# A minibinder across the helices and loops of a DUF3939 protein

The surface in question belongs to a DUF3939 domain-containing protein from Exiguobacterium. It takes in parts of helices, a short stretch of strand and several loops, mixing acidic side chains with hydrophobic ones. A 64-residue minibinder covered it with two helices and a long connecting loop.

The target sequence, possibly one domain of the protein: MDKKEKLGKSWWKRLTQQKEVEQDREIDITLSELRHAIHEYEQTLPKGVNRTVLLDDSQEIDTKRLKHHLSGIPKQRFFMSKETFHIVPEDERDVIYEMDQVQRALDLYMDQEKKLPLQKFQNALQLDLTCLREGGYLKTLPKRPYYVVDETLIVSLEPKETT

The starting binder: MTEEEQKEIIKEIKEILKKRIELYLIASAKGEKYYDEEGENGRGEVSDKQFERAVKLLEILEKM

Co-folded model of the target and the binder:
Amino acid sequence: MDKKEKLGKSWWKRLTQQKEVEQDREIDITLSELRHAIHEYEQTLPKGVNRTVLLDDSQEIDTKRLKHHLSGIPKQRFFMSKETFHIVPEDERDVIYEMDQVQRALDLYMDQEKKLPLQKFQNALQLDLTCLREGGYLKTLPKRPYYVVDETLIVSLEPKETT
Amino acid sequence: MTEEEQKEIIKEIKEILKKRIELYLIASAKGEKYYDEEGENGRGEVSDKQFERAVKLLEILEKM
């Protein structure tokens, strides 16, 4: 006779009941709530290990790892750039793949050319993506603009505005 | 946009980069993580690669 059955529902049903209490219902969250949860999670990581450990091969965020920082498990799928930590919902996932390509191209350009590949006559530091492509740093020409901003993460979809 | 307005944006970016580089170095000297706190709950822990990227950007902007 199995001792676990003699404990009845106490041991394994306590595990099941504990799992049910910890297993949160499916929820919808905002990007702001997701960023907060990732921030909380990242603080538990060893120095030098960052939030990219949450990403699978498609750069989808493993939101099940965030359950202790959320009120449930998000039904939505979210994706994050590796170079800039930009987060998008599933229907915008191509944005973060493109951002990583542009940031890597910019990094290589800065290292080799020692200057910025900027568009002329812009009120922001908009990248000259044609320059990056013609130089061999970028294989495809993105259709959306990218900018240098004042963050430690360079390349943004929005220009820096004066304050 | 005028050349003067672009110079002002570059000046502002340089000042912010200098402050963030200083804060990163202070945290690193203490063995602590540095988080870029712009936006809600920041953009994450600043890695060595991201720090080096910021230093490179500042060097280039100083020559402009």

Every structure and binding outcome here was computed, and none was measured. In each trial, a script changed the best binder so far, called the reference, and the variant was compared with it.

## Helix 2 and the loop before it

Trial 1 made the change L61Y near the end of helix 2, where the leucine grazed target L116. The result was a large predicted loss, and the variant could not be placed reliably on the target. The bigger, partly polar ring may not have fitted there.

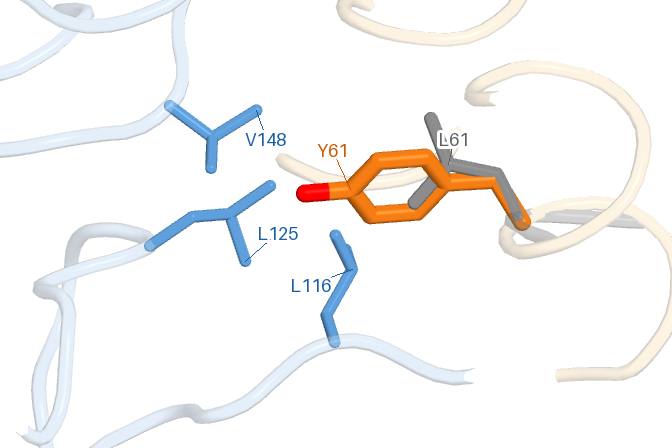
L61Y overlaid on the reference pose near target L116, L125 and V148, with the old side chain gray, the new one orange and target residues blue. These views use one predicted model apiece and draw its polar contacts as dashes; the text follows the consensus of the predictions, so the two can differ.

In trial 2, E40I replaced a loop glutamate that brushed target S32 and R35. This was predicted to be neutral. The isoleucine leaned on target H39, while binder D36 lost its hydrogen bond to target T152, perhaps an even trade.

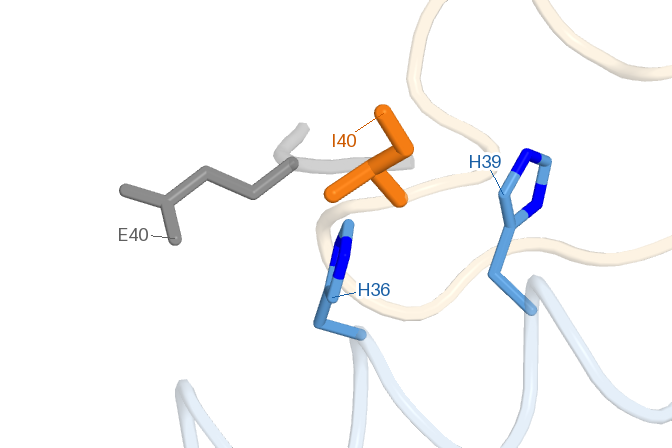
E40I near target H36 and H39, with the old binder overlaid on the new pose.

Trial 3 was R53Q, in helix 2. The arginine formed salt bridges with target E83 and D107, hydrogen-bonded to the E83 backbone and lay against Q103 and I154. The variant was predicted to bind far more weakly, and no trustworthy pose emerged. Shorter and uncharged, glutamine presumably could not span the acidic pair.

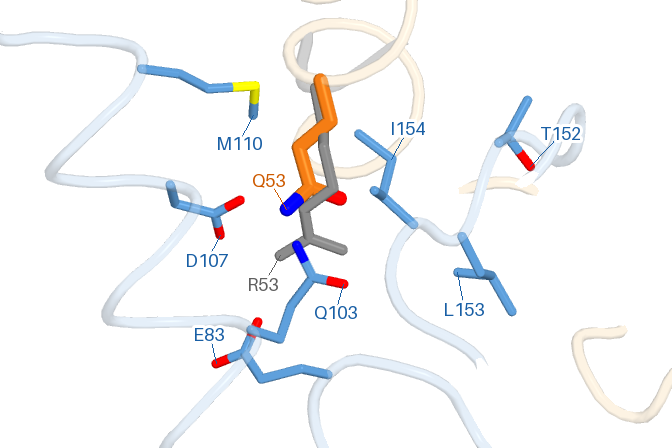
R53Q overlaid on the reference pose among target E83, Q103, D107 and I154.

Trial 4, G44V, added a side chain to a loop glycine that only skimmed target E42, R51 and F85. This design was predicted to bind more tightly and became the reference. The valine nestled against target R51 and F85, and binder R43, E45 and Q50 gained contacts with target H39, E42 and T152, respectively. It probably filled vacant space, and may also have steadied the loop.

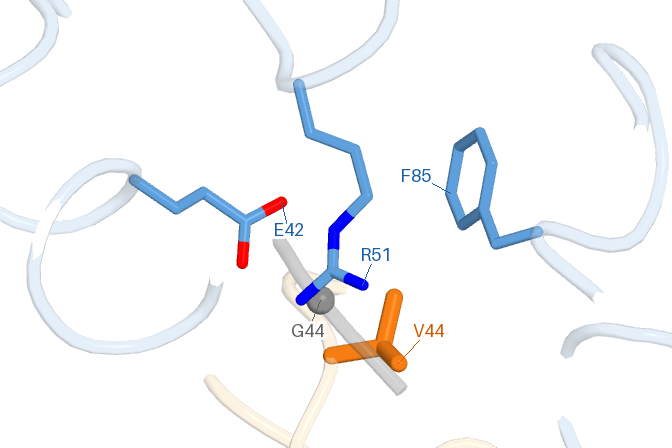
G44V beside target E42, R51 and F85.

## Along helix 1

E8K, in trial 5, reversed the charge of a residue with no lasting target contact. Predicted binding stayed about the same, so the change was not kept. The lysine reached target T162 and binder Q50 lost touch with target T152, apparently to little net effect.

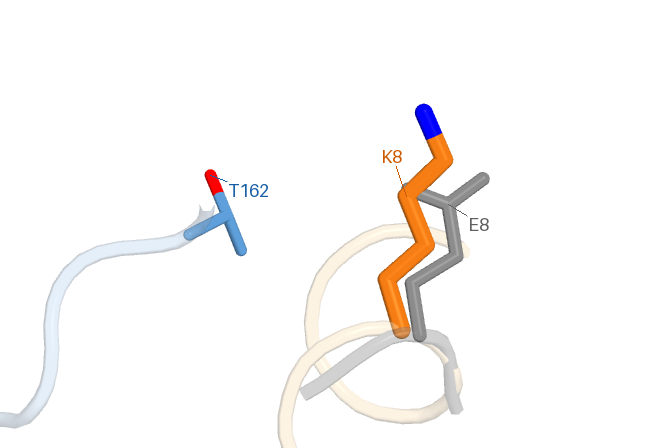
E8K next to target T162.

Trial 6 introduced L23E at a leucine that also stood clear of the target. It brought neither a predicted gain nor a loss. The glutamate stayed out of contact too, which likely explains the tolerance, although binder D36 picked up a hydrogen bond to the backbone of target T152.

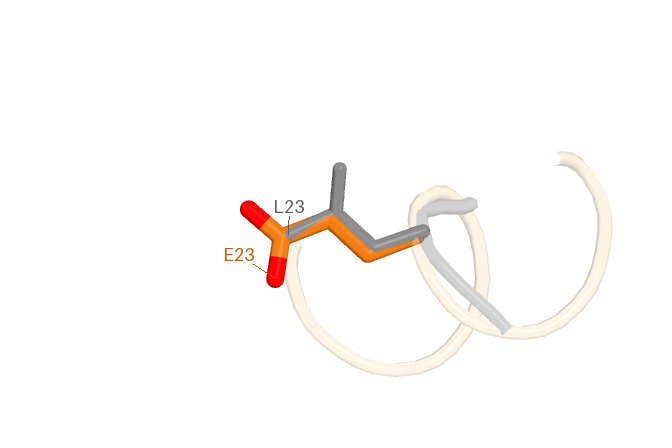
L23E, with no target residue close enough to be drawn.

## The loop and the face of helix 2

Trial 7 combined D36N/R43K/L57Y. In the loop, D36 grazed target E151 and T152, while R43 rested on target H39 and made backbone hydrogen bonds to H39 and R51. In helix 2, L57 sat against target L116, V148 and I154.

The combination was predicted to be deleterious. The binder took a different pose, with both new loop residues out of contact and the tyrosine hydrogen-bonded to target D107, beside M110 and L153. The ring may have been too bulky for the leucine's site, but its effect was not isolated.

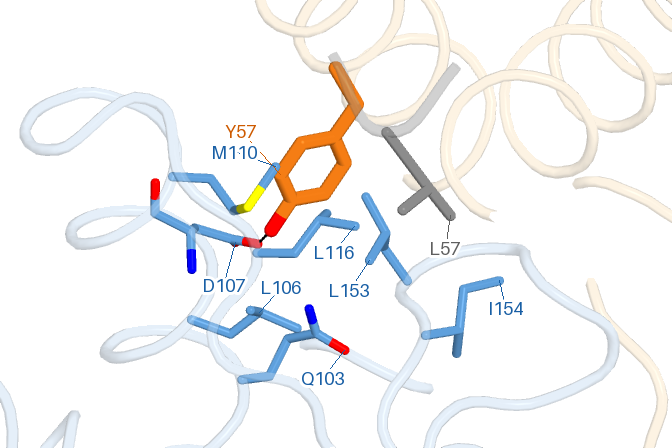
L57Y among target D107, M110, L116, L153 and I154.

Trial 8 made the loop changes G39S/R43P/S47T. G39 lightly touched target E151, R43 held target H39 and R51 as before, and S47 had no steady partner.

Together they gave a predicted gain, and this design became the reference. The serine still only grazed target E151, the proline kept the H39 contact and the backbone bond to R51, and the threonine settled against target N50 and F85. Binder Q6 also gained a hydrogen bond to the backbone of target N123. A stiffer loop and better cover of F85 could both have helped, though no single change can take the credit.

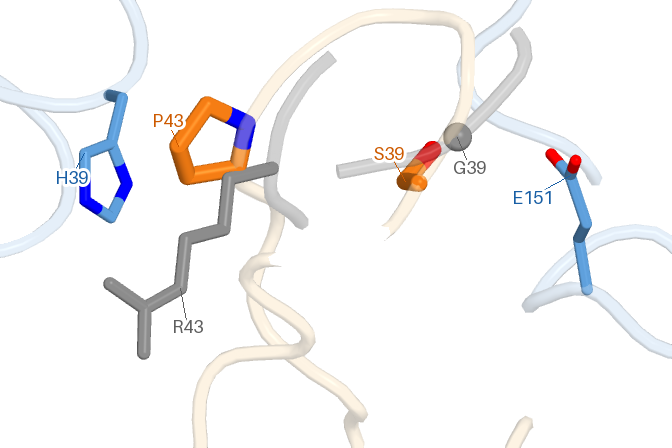
R43P and G39S with target H39 and E151.

In trial 9, K56N removed a helix 2 lysine that lay on target M110, close to the like-charged K114. The predicted effect was neutral. The asparagine made only glancing contact with target M110 and D111, so lost packing may have offset any relief from repulsion. Binder Q6 also lost its new hydrogen bond.

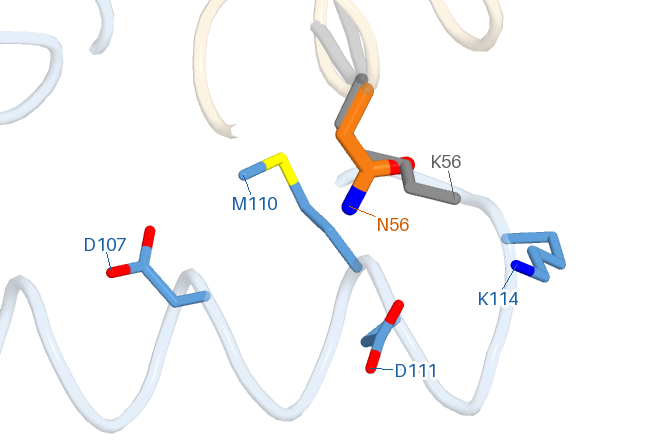
K56N near target M110, D111 and K114.

Trial 10 returned to the loop with E40M, where the glutamate now made a backbone hydrogen bond to target E151. Predicted binding was essentially unchanged. Methionine kept the bond and added packing against that residue, evidently for little return.

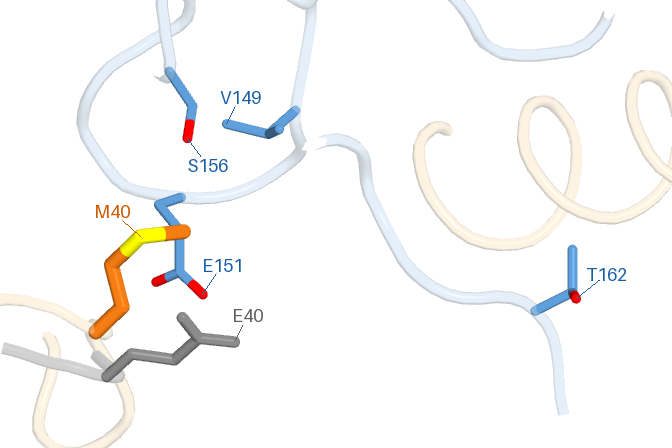
E40M near target V149, E151 and S156.

Trial 11 was Q50L, at a helix 2 glutamine resting on target F85. The variant was predicted to bind more weakly. Leucine still touched F85, but the loop contacts shifted: binder N41 engaged target F85, and binder Y35 lost target E42 and Q43. The local contacts do not explain the loss, though the loop's rearrangement may have contributed.

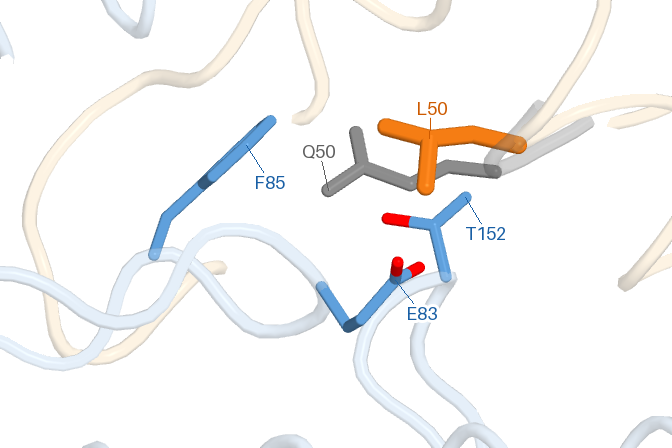
Q50L beside target E83, F85 and T152.

Y35H/Q50L/R53L followed in trial 12. The loop's Y35 lay across target H39, E42 and Q43, Q50 touched target F85, and R53 bridged target E83 and D107. A large predicted loss resulted, with no dependable placement of the binder. Removing the arginine's charge was a likely cause, given trial 3, but Q50L had also been unfavorable alone.

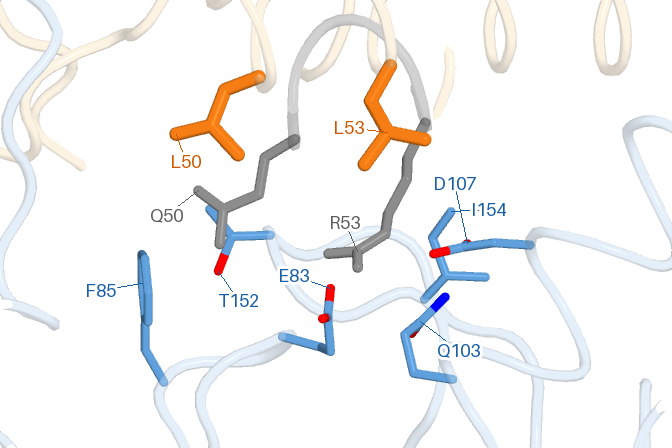
R53L and Q50L overlaid on the reference pose near target E83, F85, D107 and I154.

Trial 13, E40V, put a small branched residue at the position whose backbone bonded to target E151. It was predicted to bind about as well as the reference. The valine touched E151 without that bond. With isoleucine, methionine and valine all neutral, this side chain seemed to matter little.

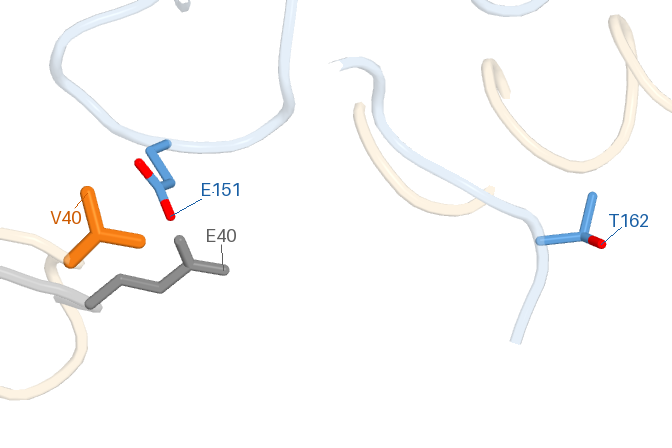
E40V near target E151 and T162.

## Across both helices and the loop

Trial 14 joined Q6R/E12V/Q50P. In helix 1, Q6 hydrogen-bonded to the backbone of target N123 and E12 formed a salt bridge with target K160, while Q50 in helix 2 touched target F85.

The set was predicted to be strongly deleterious. The pose shifted, the arginine and valine found no steady partners, and the proline met target T152 instead of F85. Binder I9, I10 and I13 lost contacts as well. The missing salt bridge or a proline-distorted helix could have been responsible.

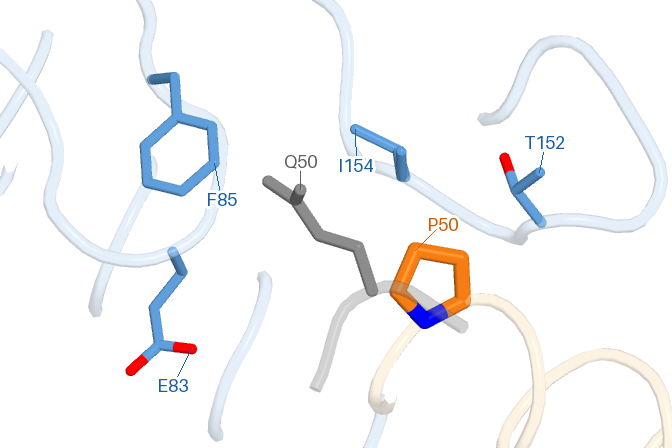
Q50P among target E83, F85, T152 and I154.

Trial 15 made I10W/Y35S/P43L. I10 in helix 1 touched target L125, Y35 covered target H39, E42 and Q43, and P43 held target H39 and R51.

Predicted binding was much weaker. Tryptophan reached target L118 as well as L125, and leucine made backbone bonds to target H39 and R51, but serine had no stable contact. Losing the tyrosine's broad ring was a plausible cause, though the other changes may have contributed.

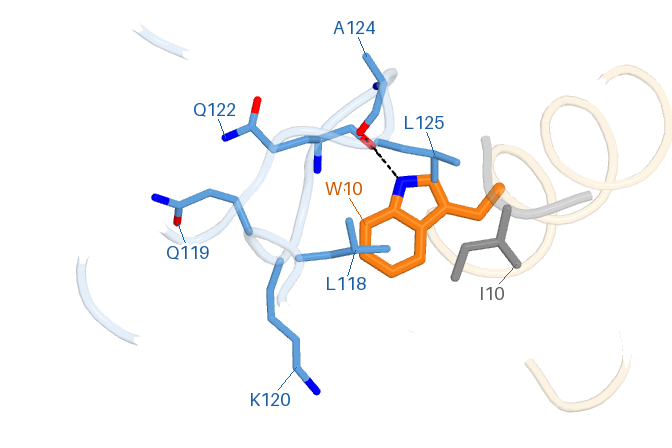
I10W near target L118, A124 and L125, with the old binder overlaid on the new pose.

In trial 16, Y35H/R53N/L57I altered the tyrosine over target H39, E42 and Q43, the arginine between target E83 and D107, and the leucine against target L116, V148 and I154.

This was a large predicted loss. Histidine hydrogen-bonded to target E42 but lost Q43, asparagine kept only a hydrogen bond to target D107, and isoleucine exchanged target I154 for M110. As with glutamine and leucine at binder position 53, the salt bridges were gone, which probably accounted for much of the drop.

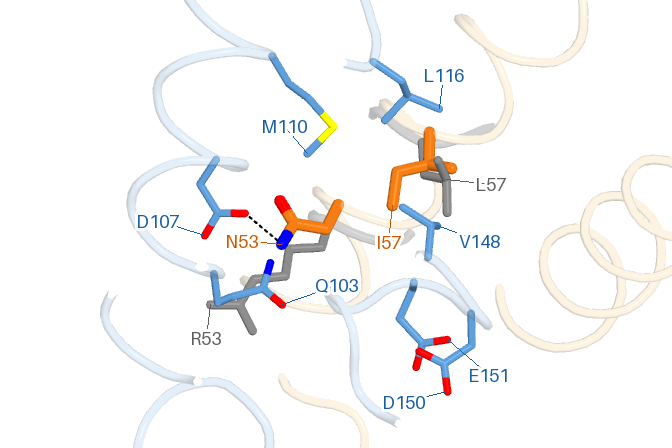
R53N and L57I near target D107, M110, L116 and V148.

Trial 17 was R20I/E40Q/P43Q. R20 in helix 1 hydrogen-bonded to the backbone of target D150 and lay against E151. E40 made its backbone bond to target E151, and P43 met target H39 and R51.

The variant was predicted to bind more weakly. Isoleucine only brushed target E151 and T152, Q40 bonded to target S156, and Q43 made backbone bonds to target H39 and R51. Binder V44 also lost target R51. Either the missing arginine bond or a looser loop could explain the result.

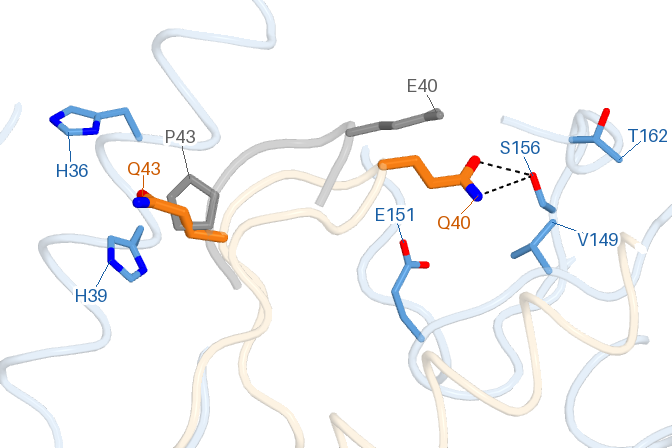
P43Q and E40Q near target H39, E151 and S156.

Trial 18 brought I16T/L17K/E32S. In helix 1, I16 rested against target D150 and L17 just reached it, while the loop's E32 grazed target K47.

These changes were predicted to be deleterious. Threonine kept the D150 contact, serine still grazed K47, and lysine lay against target D150 and bonded to the E151 backbone. The contacts offer no clear explanation, although replacing hydrophobic residues with polar ones may have unsettled helix 1.

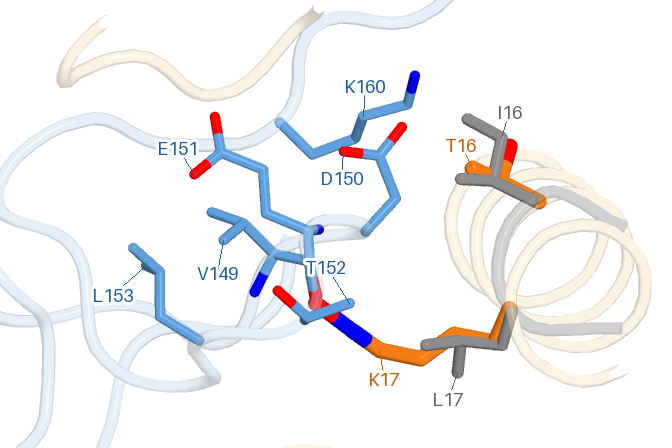
L17K and I16T beside target D150, E151 and K160.

Trial 19 combined E3M/I9L/L57K. E3 had no steady partner, I9 touched target K160, and L57 occupied the patch formed by target L116, V148 and I154.

The outcome was a predicted loss. Methionine stayed out of contact, and the new leucine added target A124, L125 and T162. Lysine left the hydrophobic patch to hydrogen-bond with the backbone of target D150 and L153, while binder I13 lost target D150 and K160. A charge probably suited that patch poorly, though it was not tested alone.

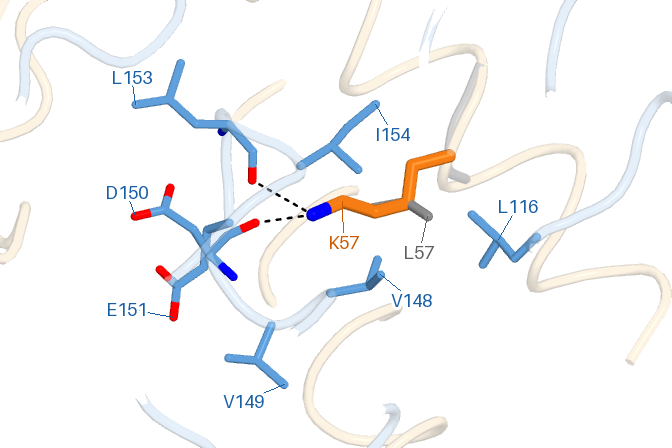
L57K among target L116, V148, D150, L153 and I154.

## What this surface asks of a binder

The best design overall came from trial 8 and carried G39S/R43P/G44V/S47T, all in the loop. It had a confidently modelled interface and was predicted to bind far more tightly than the starting binder.

Its sequence: MTEEEQKEIIKEIKEILKKRIELYLIASAKGEKYYDEESENGPVEVTDKQFERAVKLLEILEKM

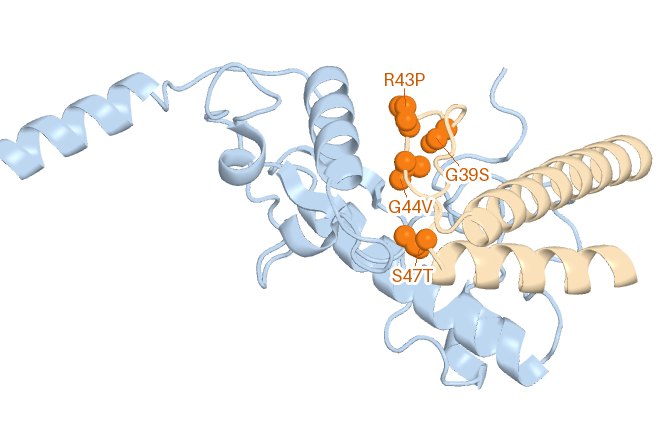
The final complex, with the target pale blue, the binder pale orange and side chains that differ from the start as orange spheres.

The predictions favor a long, positive side chain at binder position 53, where arginine bridged target E83 and D107. They also favor a small hydrophobic residue at 44, against target R51 and F85, with glutamine at 50 and leucine at 61.

With less certainty, because the changes came in groups, they favor binder L57 on the target's L116, V148 and I154 patch, binder Y35 over target H39, E42 and Q43, and the loop's S39, P43 and T47 together. The same caution applies to preserving helix 1, with its hydrophobic face and its E12 and R20 links to target K160 and D150.

Binder positions 8, 23, 40 and 56 tolerated the single changes tried. The predictions argue against neutralizing R53, putting tyrosine at 61 or leucine at 50 and, more tentatively, shrinking Y35 or placing bulk or charge at 57. Extra contacts alone were no guarantee of tighter predicted binding.